# What makes a nanobody better against the bacterial ribonuclease P protein component

The target is the ribonuclease P protein component from Bacteria.

Target sequence: MLAKDIKLSRKDNIREIIEKGTEIRSSYFVIKISPSDSDHTKFAVVVSSKISKKAVERNKLRRRIYEIIRLNLNKFSIEPAEKIVILTRSRAISASYKTLENELIKIL

Starting nanobody, numbered straight along the chain: EVQLVESGGGLVQAGGSLGLSCSASGLTLRIKVMGWYRQAPGKQREFVARIRRQGVIKYADTVKGRFTISRDNAKNTVYLQMNSLKPEDTAVYYCSSELGLGLKYWGQGTLVTVSS

The predicted pose of the binder on its target:
Amino acid sequence: MLAKDIKLSRKDNIREIIEKGTEIRSSYFVIKISPSDSDHTKFAVVVSSKISKKAVERNKLRRRIYEIIRLNLNKFSIEPAEKIVILTRSRAISASYKTLENELIKIL
Amino acid sequence: EVQLVESGGGLVQAGGSLGLSCSASGLTLRIKVMGWYRQAPGKQREFVARIRRQGVIKYADTVKGRFTISRDNAKNTVYLQMNSLKPEDTAVYYCSSELGLGLKYWGQGTLVTVSS
Repeated sequence: MLAKDIKLSRKDNIREIIEKGTEIRSSYFVIKISPSDSDHTKFAVVVSSKISKKAVERNKLRRRIYEIIRLNLNKFSIEPAEKIVILTRSRAISASYKTLENELIKIL
Repeated sequence: EVQLVESGGGLVQAGGSLGLSCSASGLTLRIKVMGWYRQAPGKQREFVARIRRQGVIKYADTVKGRFTISRDNAKNTVYLQMNSLKPEDTAVYYCSSELGLGLKYWGQGTLVTVSS
């Protein structure tokens, strides 16, 4: 059960967003953005196995990034709605919460 | 703070074209998104188009294929080329900018009147 409807679903063609979306690259993330017809912006967070072979670590980072997104929605420039895929880069695993938060606020 | 000045509004015949521009000043390096909204008399302000600094564009369905948004990041200026204008496009057009952190700035608006 989702506490808030901020996550992209299978209906949103996440692969197509990754392949065709407009790219914003930073030290911690590669972000892919496509337009959306929905009533609000939705996100997917992808943590590659190349960043960590331990699923527990990848899931922890993924949950942290979603928490950052949820707590900072009102600081992002995401209206009207977009579909956003956040791909983590290797530096993200060792970055502090505050560093990742600041980077996402700067980008989004 | 950001200040926005629109220009280019006026009277145009249905089927015609008109170009709007909006220049930003102030904290322009922090501007993430620029856009256009419009408000017809007695109606709510509605979204027209937006463009991110990185070039991601969105249009309202009612203007797709007729309007083109562009931006010159070096000049901190956003443009709206309006073609195939209809009387229902008549409105005050407002420029917007978003810096993030909930900071959104508006211009004072420029009137576009499309006569039949």

Everything below, structures and outcomes alike, is computed; no assay has measured any of it.

## Positions 32, 56 and 58, near I105, T22 and P80

Trial 1 starts from the starting design, which is the first running best, and makes four mutations: K32->F/V56->Q/E98->Y/G102->I. In the binder, K32 (CDR1) hydrogen-bonds to the backbone of the target's I105 and lies against K106 and L108. V56 (CDR2) sits on target T22 and I33, E98 (CDR3) rests on S77, and G102 (CDR3) only grazes N74 and K75.

K32->F/V56->Q/E98->Y/G102->I is predicted to be unfavorable for binding, so the starting design stays. The model gives no reliable placement for the new side chains. One possible factor is that phenylalanine has no polar group with which to replace lysine's hydrogen bond, but four mutations moved together and none can be singled out.

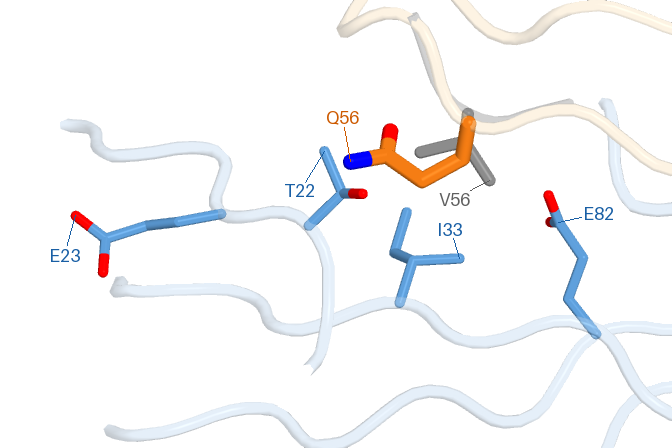
V56->Q laid onto the earlier design's pose, near target T22, E23, I33 and E82; the old side chain is gray, the new one orange and the target's residues blue. Only one of the repeated predictions is pictured each time, with dashes for its possible hydrogen bonds; the text counts only contacts that most of the models share.

Trial 2 is a single mutation, K58->L. Binder K58, in CDR2, hydrogen-bonds to the backbone of target S36 and A81 and packs against P80.

The predicted binding outcome for K58->L, with the running best as the point of comparison, is a gain. L58 is carried forward. It gives up both hydrogen bonds and now packs against two target prolines, P35 and P80. Elsewhere, K32 picks up a hydrogen bond to the backbone of K75, while R52 no longer packs on I33. The likely reason is that a nonpolar side chain suits a nonpolar, proline-lined patch.

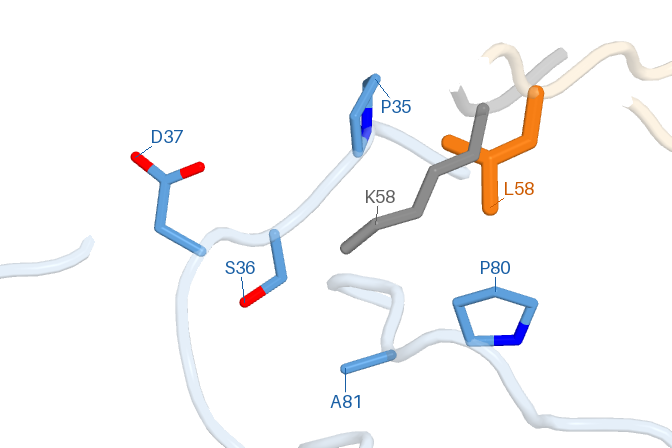
K58->L, with target P35, S36, D37, P80 and A81.

Trial 3 makes R52->Y/L58->M/L101->Y/G102->P. Binder R52 (CDR2) hydrogen-bonds to the backbone of target S77 and L108 and forms a salt bridge with E82. L58 packs on P35 and P80. L101 (CDR3) shares a backbone-to-backbone hydrogen bond with K75 and packs on it, and G102 has only slight contact with N74 and K75.

It is through R52->Y/L58->M/L101->Y/G102->P that the binder is modified, and its predicted affinity for the target falls a long way. The set is dropped. No dependable pose comes out, so the new contacts are unknown. Tyrosine is uncharged and cannot keep a salt bridge with E82, which may be part of the cost.

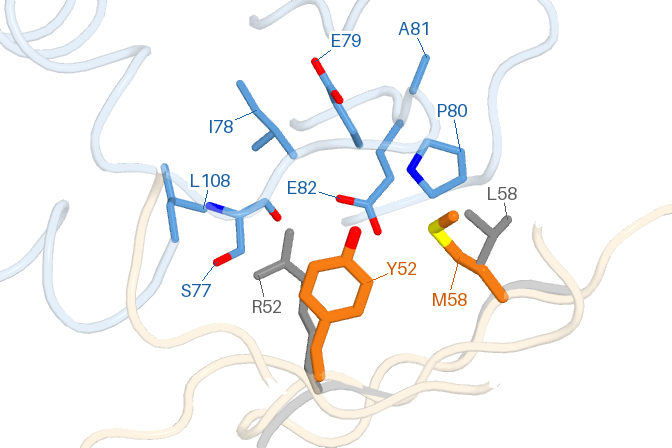
R52->Y and L58->M laid onto the earlier design's pose, with target S77 to E82 and L108.

Trial 4 makes V56->I/L101->R. In the running best, binder V56 packs on target T22, I24 and I33, and L101 has its backbone hydrogen bond and packing with K75.

Seemingly, the V56->I/L101->R variant's predicted affinity for the target, compared with that of the running best, is lower, and it is not kept. I56 still packs on T22 and I24 but loses I33. R101 keeps the backbone hydrogen bond, packs on K75 and I105, and brings its positive charge close to that of K75. K32 loses its hydrogen bond to the K75 backbone. Repulsion between like charges at R101 and K75 is a plausible reason, though V56->I came along with it.

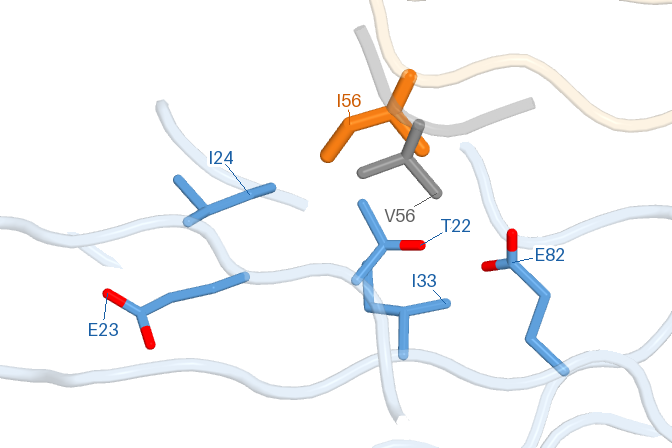
V56->I, with target T22, E23, I24, I33 and E82.

## Positions 33, 50, 58 and 98, near S77, P80 and E82

Trial 5 makes V33->A/E98->Q. Binder V33 (CDR1) just brushes target S77, and E98 hydrogen-bonds to S77.

V33->A/E98->Q is predicted to be neutral for binding, and the running best stays as it was. A33 has no lasting contact with the target. Q98 packs on S77 and hydrogen-bonds to the backbone of E79, and K32 now packs on S77 too. Glutamine is polar like glutamate, so swapping one set of polar contacts for another may explain the even result.

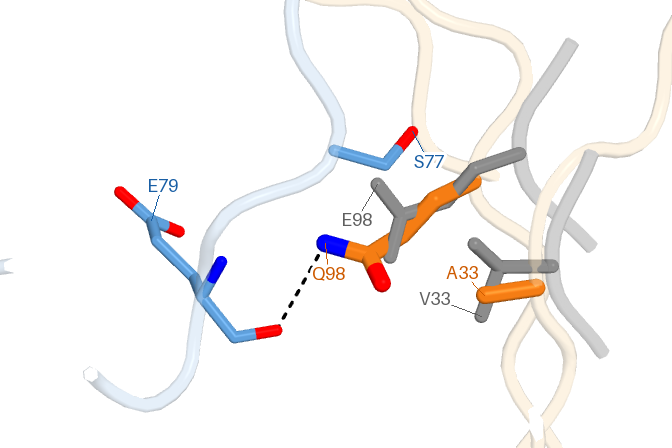
E98->Q and V33->A, with target S77 and E79.

Trial 6 makes V33->Y/R50->P/L58->P/G100->R. Binder R50 (CDR2) hydrogen-bonds to the backbone of target S77 and E79, packs on P80 and forms a salt bridge with E82. L58 packs on P35 and P80. V33 touches S77 lightly, and G100 (CDR3) has similarly light contact with K75 and S77.

The predicted binding outcome for V33->Y/R50->P/L58->P/G100->R, with the running best as the point of comparison, is a large loss. Nothing is carried forward, and the model cannot settle where the new residues go. Proline has no charge to offer E82, so losing R50 may well hurt, but the other three mutations share the result.

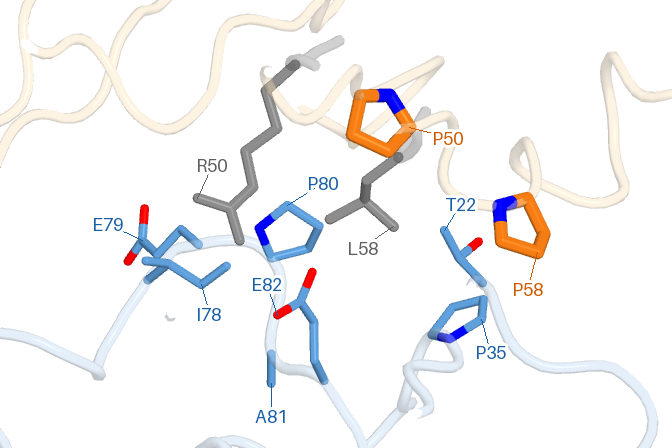
R50->P and L58->P, with target T22, P35 and I78 to E82.

Trial 7 is L58->D alone. Binder L58 packs on target P35 and P80.

It is through L58->D that the binder is modified, and its predicted affinity for the target falls steeply. L58 stays. No trustworthy pose is available to show what D58 touches. With only one mutation made, the loss belongs to it: a small, negatively charged side chain probably cannot replace leucine's nonpolar packing on the prolines.

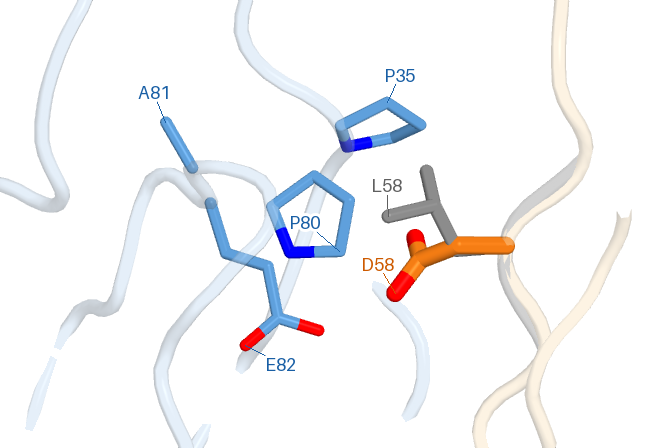
L58->D laid onto the earlier design's pose, with target P35, P80, A81 and E82.

Trial 8 makes R50->V/V56->T/L58->I/G102->K. Binder R50 has its backbone hydrogen bonds to target S77 and E79, its packing on P80 and its salt bridge with E82. V56 packs on T22, I24 and I33, L58 on P35 and P80, and G102 skims N74 and K75.

Seemingly, the R50->V/V56->T/L58->I/G102->K variant's predicted affinity for the target, compared with that of the running best, is much lower. The set is dropped, and its contacts cannot be read with any confidence. Valine, like proline at this position, lacks the charge to pair with E82; that is a reasonable suspicion rather than an isolated cause.

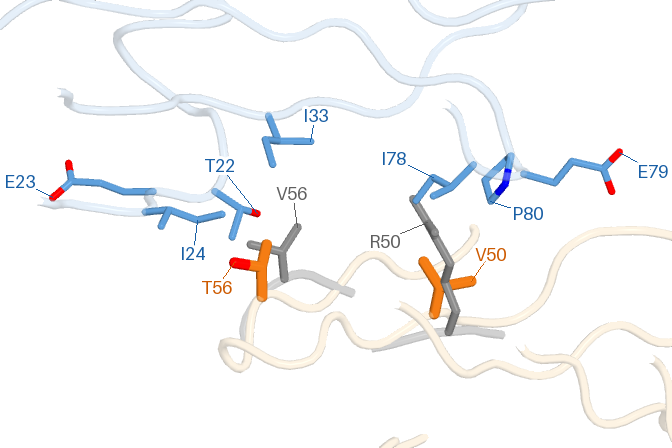
R50->V and V56->T, with target T22, E23, I24, I33, I78, E79 and P80.

## Positions 50, 52 and 56, near I33, S77 and E82

Trial 9 makes V56->L/G100->Y. Binder V56 packs on target T22, I24 and I33, while G100 makes only passing contact with K75 and S77.

V56->L/G100->Y is predicted to be strongly unfavorable for binding, and the running best is unchanged. Both new side chains are larger than the old ones, but without a reliable pose the contacts don't explain the loss or say which mutation matters more.

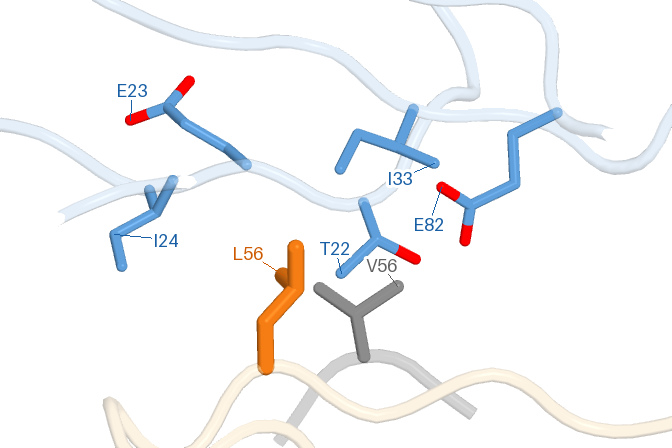
V56->L, with target T22, E23, I24, I33 and E82.

Trial 10 makes R52->F/L58->I. Binder R52 hydrogen-bonds to the backbone of target S77 and L108 and pairs with E82 in a salt bridge. L58 packs on P35 and P80.

The predicted binding outcome for R52->F/L58->I, with the running best as the point of comparison, is a large loss, so R52 and L58 both remain. The new contacts are not resolved. Phenylalanine can neither pair with E82 nor hydrogen-bond through its side chain, which probably contributes; the share due to isoleucine is unknown.

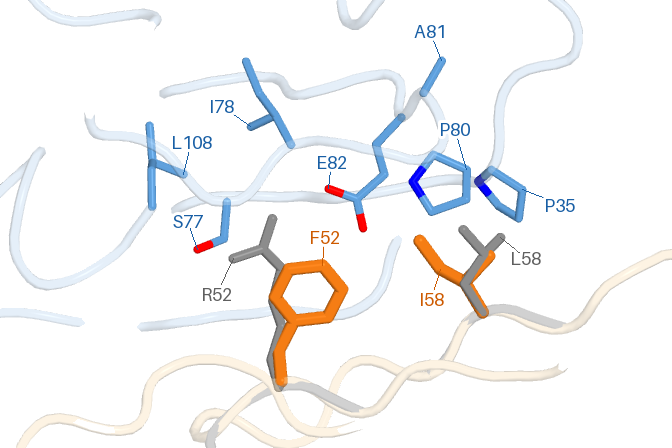
R52->F and L58->I laid onto the earlier design's pose, with target P35, S77, I78, P80, A81, E82 and L108.

Trial 11 makes R50->G/G102->N. Binder R50 holds the backbone of target S77 and E79, packs on P80 and forms a salt bridge with E82. G102 is marginal, near N74 and K75.

It is through R50->G/G102->N that the binder is modified, and its predicted affinity for the target falls. Neither mutation is kept. G50 has no steady contact, and N102 only grazes N74 and I78. R52 now packs on I33, Q54 hydrogen-bonds to the backbone of I107, and L58 packs on E82. Against that, L58 leaves P80, E98 loses its hydrogen bond to S77, and L101 loses its backbone hydrogen bond with K75. Glycine has no side chain to do arginine's work, and the gains elsewhere apparently don't make up for it.

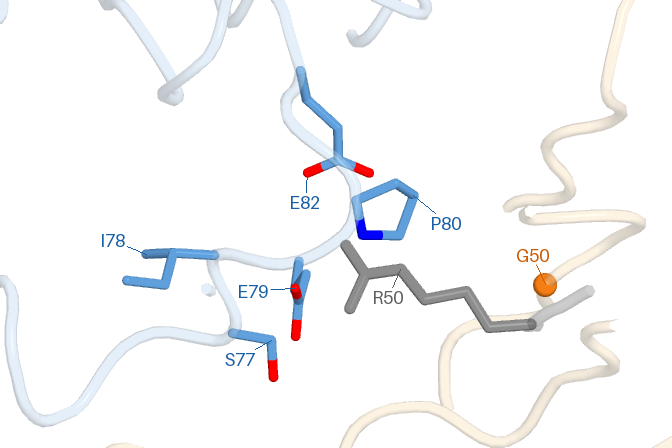
R50->G, with target S77, I78, E79, P80 and E82.

Trial 12 makes R52->G/V56->P/L101->V/G102->P. Binder R52 has its backbone hydrogen bonds to target S77 and L108 and its salt bridge with E82. V56 packs on T22, I24 and I33, L101 meets K75 through packing and a backbone hydrogen bond, and G102 barely reaches N74 and K75.

Seemingly, the R52->G/V56->P/L101->V/G102->P variant's predicted affinity for the target, compared with that of the running best, is far lower. All four are discarded, and the modelled pose is too uncertain to interpret. As with tyrosine and phenylalanine, glycine at 52 leaves E82 without its charged partner, a likely but unproven part of the loss.

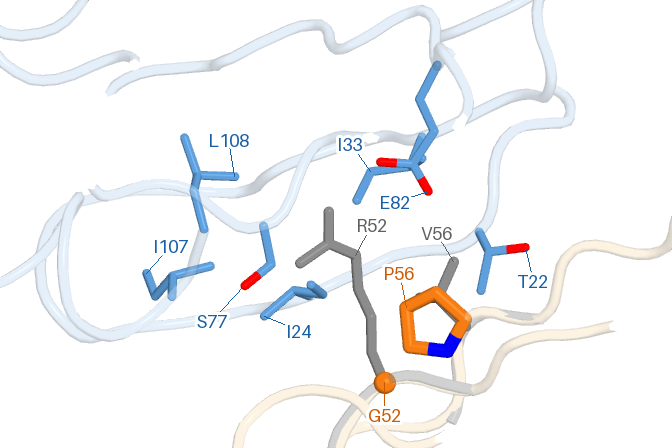
R52->G and V56->P laid onto the earlier design's pose, with target T22, I24, I33, S77, E82, I107 and L108.

## Positions 98 to 101, near K75, S77 and K106

Trial 13 makes G100->I/L101->E. Binder G100 has faint contact with target K75 and S77. L101 packs on K75 and shares a backbone hydrogen bond with it.

G100->I/L101->E is predicted to be strongly favorable for binding. Both mutations are carried forward. I100 packs on K106, and E101 packs on K75, although the backbone hydrogen bond is gone and R50 no longer packs on P80. Glutamate's negative charge should suit a place beside a lysine, where arginine put like charges together. Still, the pair was tried as a pair, and I100 may deserve some or much of the credit.

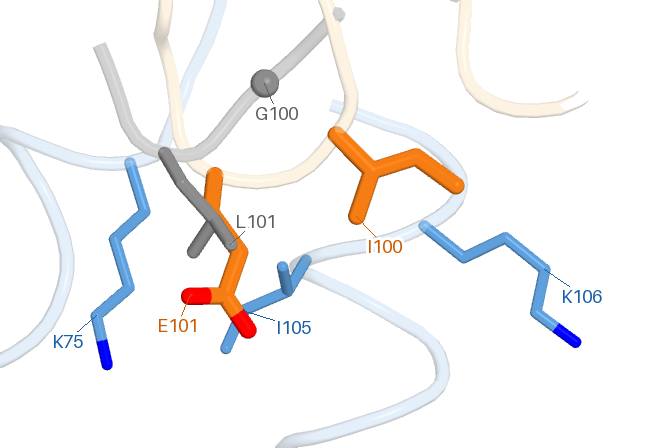
L101->E and G100->I, with target K75, I105 and K106.

Trial 14 makes R30->S/R50->K/E98->L/L103->G. Binder R50 hydrogen-bonds to the backbone of target S77 and E79 and has its salt bridge with E82. E98 hydrogen-bonds to S77 and packs on it. R30 (CDR1) and L103 (CDR3) have no steady contact.

The predicted binding outcome for R30->S/R50->K/E98->L/L103->G, with the running best as the point of comparison, is a gain, and all four are carried forward. K50 keeps everything R50 had and adds a hydrogen bond to S77 itself. L98 still packs on S77 without the hydrogen bond. S30 and G103 remain out of contact. L58 now also packs on E82, and E101 forms a salt bridge with K75. Lysine keeps the positive charge that E82 seems to favor, but the gain cannot be divided among the four.

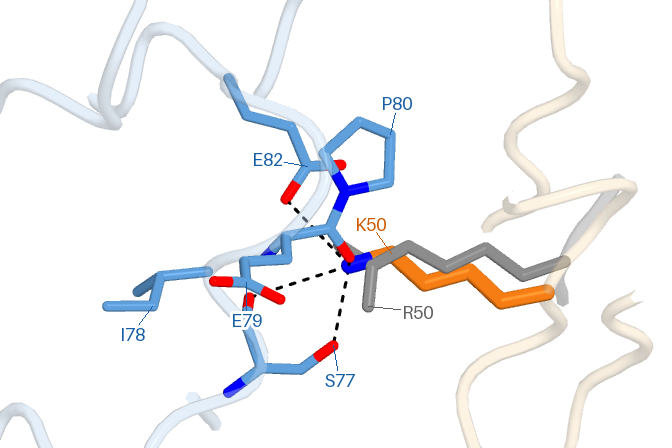
R50->K, with target S77, I78, E79, P80 and E82.

Trial 15 makes R53->F/V56->I/L98->N/G102->A. Binder R53 (CDR2) lightly touches target K106, V56 packs on T22 and I24, L98 packs on S77, and G102 has slight contact with K75.

It is through R53->F/V56->I/L98->N/G102->A that the binder is modified, and its predicted affinity for the target drops sharply. None is kept. I56 and N98 pack on the same residues as before, F53 and A102 have no steady contact, V33 gains packing on S77, and R52 loses its packing on I33. These modest shifts don't account for so large a loss.

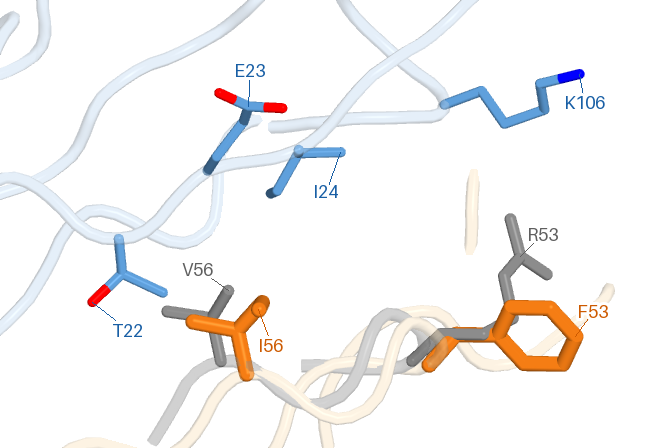
V56->I and R53->F, with target T22, E23, I24 and K106.

Trial 16 makes V56->I/L98->V/I100->V/E101->L. Binder V56 packs on target T22 and I24, L98 on S77, and I100 on I105 and K106, while E101 forms its salt bridge with K75.

Seemingly, the V56->I/L98->V/I100->V/E101->L variant's predicted affinity for the target, compared with that of the running best, is far lower, so the set is rejected. I56 packs as V56 did. V98 only brushes K75 and S77, V100 only brushes I105 and K106, and L101 is left with weak contact to K75 and I105. V33 gains packing on S77, and R52 again leaves I33. Uncharged leucine cannot keep the salt bridge with K75, which probably matters alongside the thinner packing.

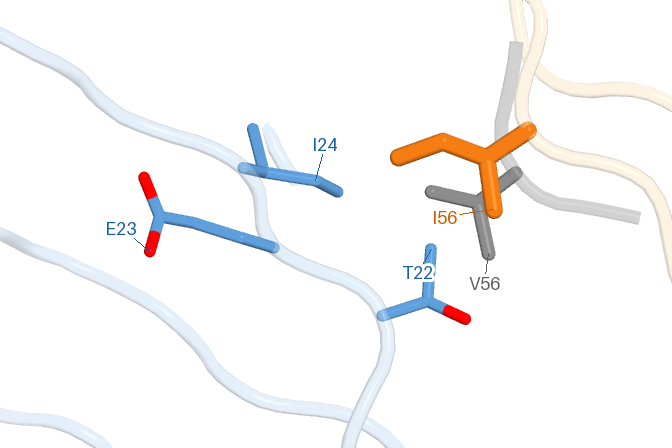
V56->I, with target T22, E23 and I24.

## Positions 53, 54, 56 and 99, near I24, K75 and K106

Trial 17 is R53->S alone. Binder R53 has only light contact with target K106.

R53->S is predicted to be neutral for binding, and R53 stays. S53 has no steady contact with the target. The simplest reading is that arginine was doing little here, so there was little to lose.

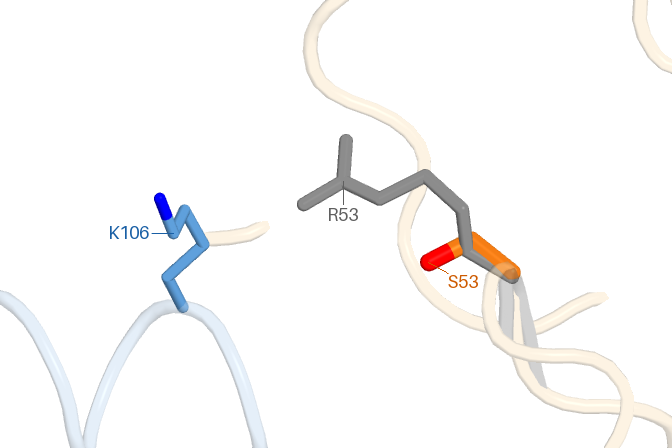
R53->S, with target K106.

Trial 18 makes R53->Y/Q54->T/V56->A/G102->E. Binder R53 touches target K106 lightly, Q54 (CDR2) packs on I24, V56 packs on T22 and I24, and G102 comes close only to K75.

The predicted binding outcome for R53->Y/Q54->T/V56->A/G102->E, with the running best as the point of comparison, is a large loss, and nothing is carried forward. Y53 does pack on K106, and T54 still packs on I24. A56 keeps I24 but loses T22, E102 has no steady contact, and R52 stops packing on I33. Alanine is smaller than valine and offers less nonpolar surface, a possible contributor among four mutations.

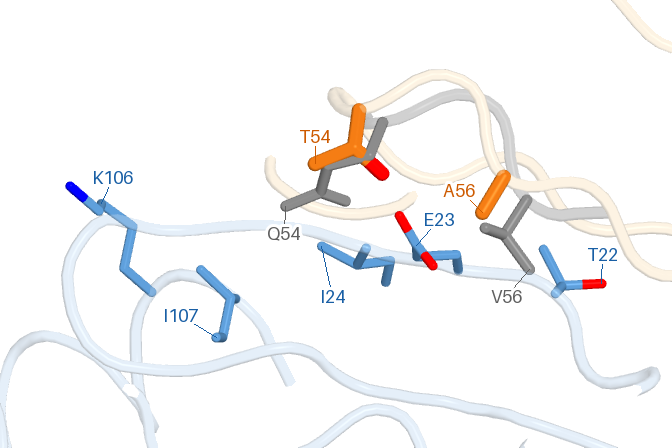
V56->A and Q54->T, with target T22, E23, I24, K106 and I107.

Trial 19 is L99->I alone. Binder L99 (CDR3) has only marginal contact with target K75.

It is through L99->I that the binder is modified, and its predicted affinity for the target holds steady. L99 stays. I99 has the same marginal contact with K75, in keeping with a swap between two nonpolar side chains of similar size.

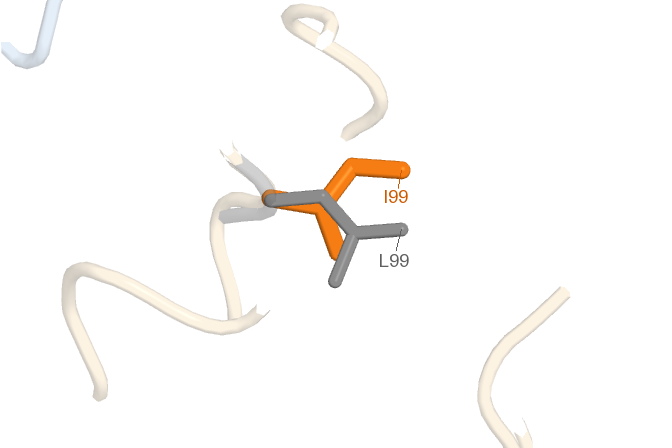
L99->I, with no target residue close enough to be drawn.

## The overall best

The best design overall is the product of trial 14. It is the starting nanobody with R30->S/R50->K/K58->L/E98->L/G100->I/L101->E/L103->G, and it is predicted to bind far better than the start.

Final sequence: EVQLVESGGGLVQAGGSLGLSCSASGLTLSIKVMGWYRQAPGKQREFVAKIRRQGVILYADTVKGRFTISRDNAKNTVYLQMNSLKPEDTAVYYCSSLLIEGGKYWGQGTLVTVSS

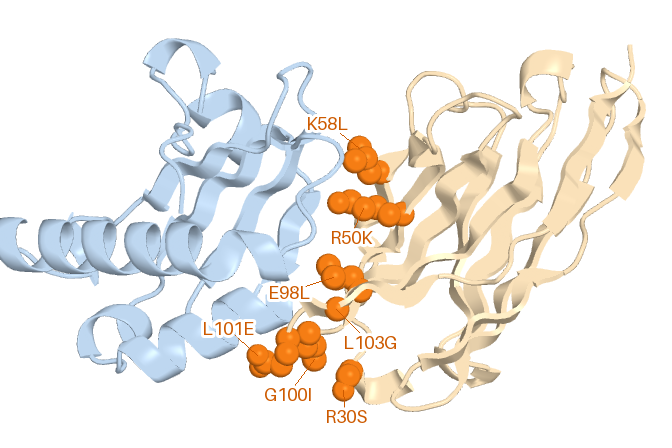
The whole final complex, with the target pale blue, the binder pale orange and the side chains that differ from the start as orange spheres.

## What this target wants from a binder

The predictions favor a nonpolar side chain at 58, against target P35 and P80. This is the best-supported lesson: leucine beats lysine and aspartate does badly, each tested alone. Methionine, isoleucine and proline appear only in losing groups.

They also favor positive charge at 50 and 52, facing E82 and the backbone around S77. Lysine at 50 belongs to a winning group, while every uncharged replacement at either position belongs to a losing one.

Beside K75, position 101 looks best with a negative charge; arginine, tyrosine, valine and leucine all sit in losing groups. Isoleucine at 100, packing on I105 and K106, arrived with E101, so their shares are unknown. Leucine at 98 is acceptable against S77, but its own effect is unproven.

Keep K32, which hydrogen-bonds to the backbone of K75 and I105, and V56, which packs on T22 and I24. Every group that changes either one loses, though neither was tested alone. G102 has the same record and is also best left as it is. Positions 53 and 99 matter less: serine at 53 and isoleucine at 99 each leave the prediction unchanged.

Above all, avoid negative charge at 58, positive charge next to K75, and the loss of the charged partners of E82.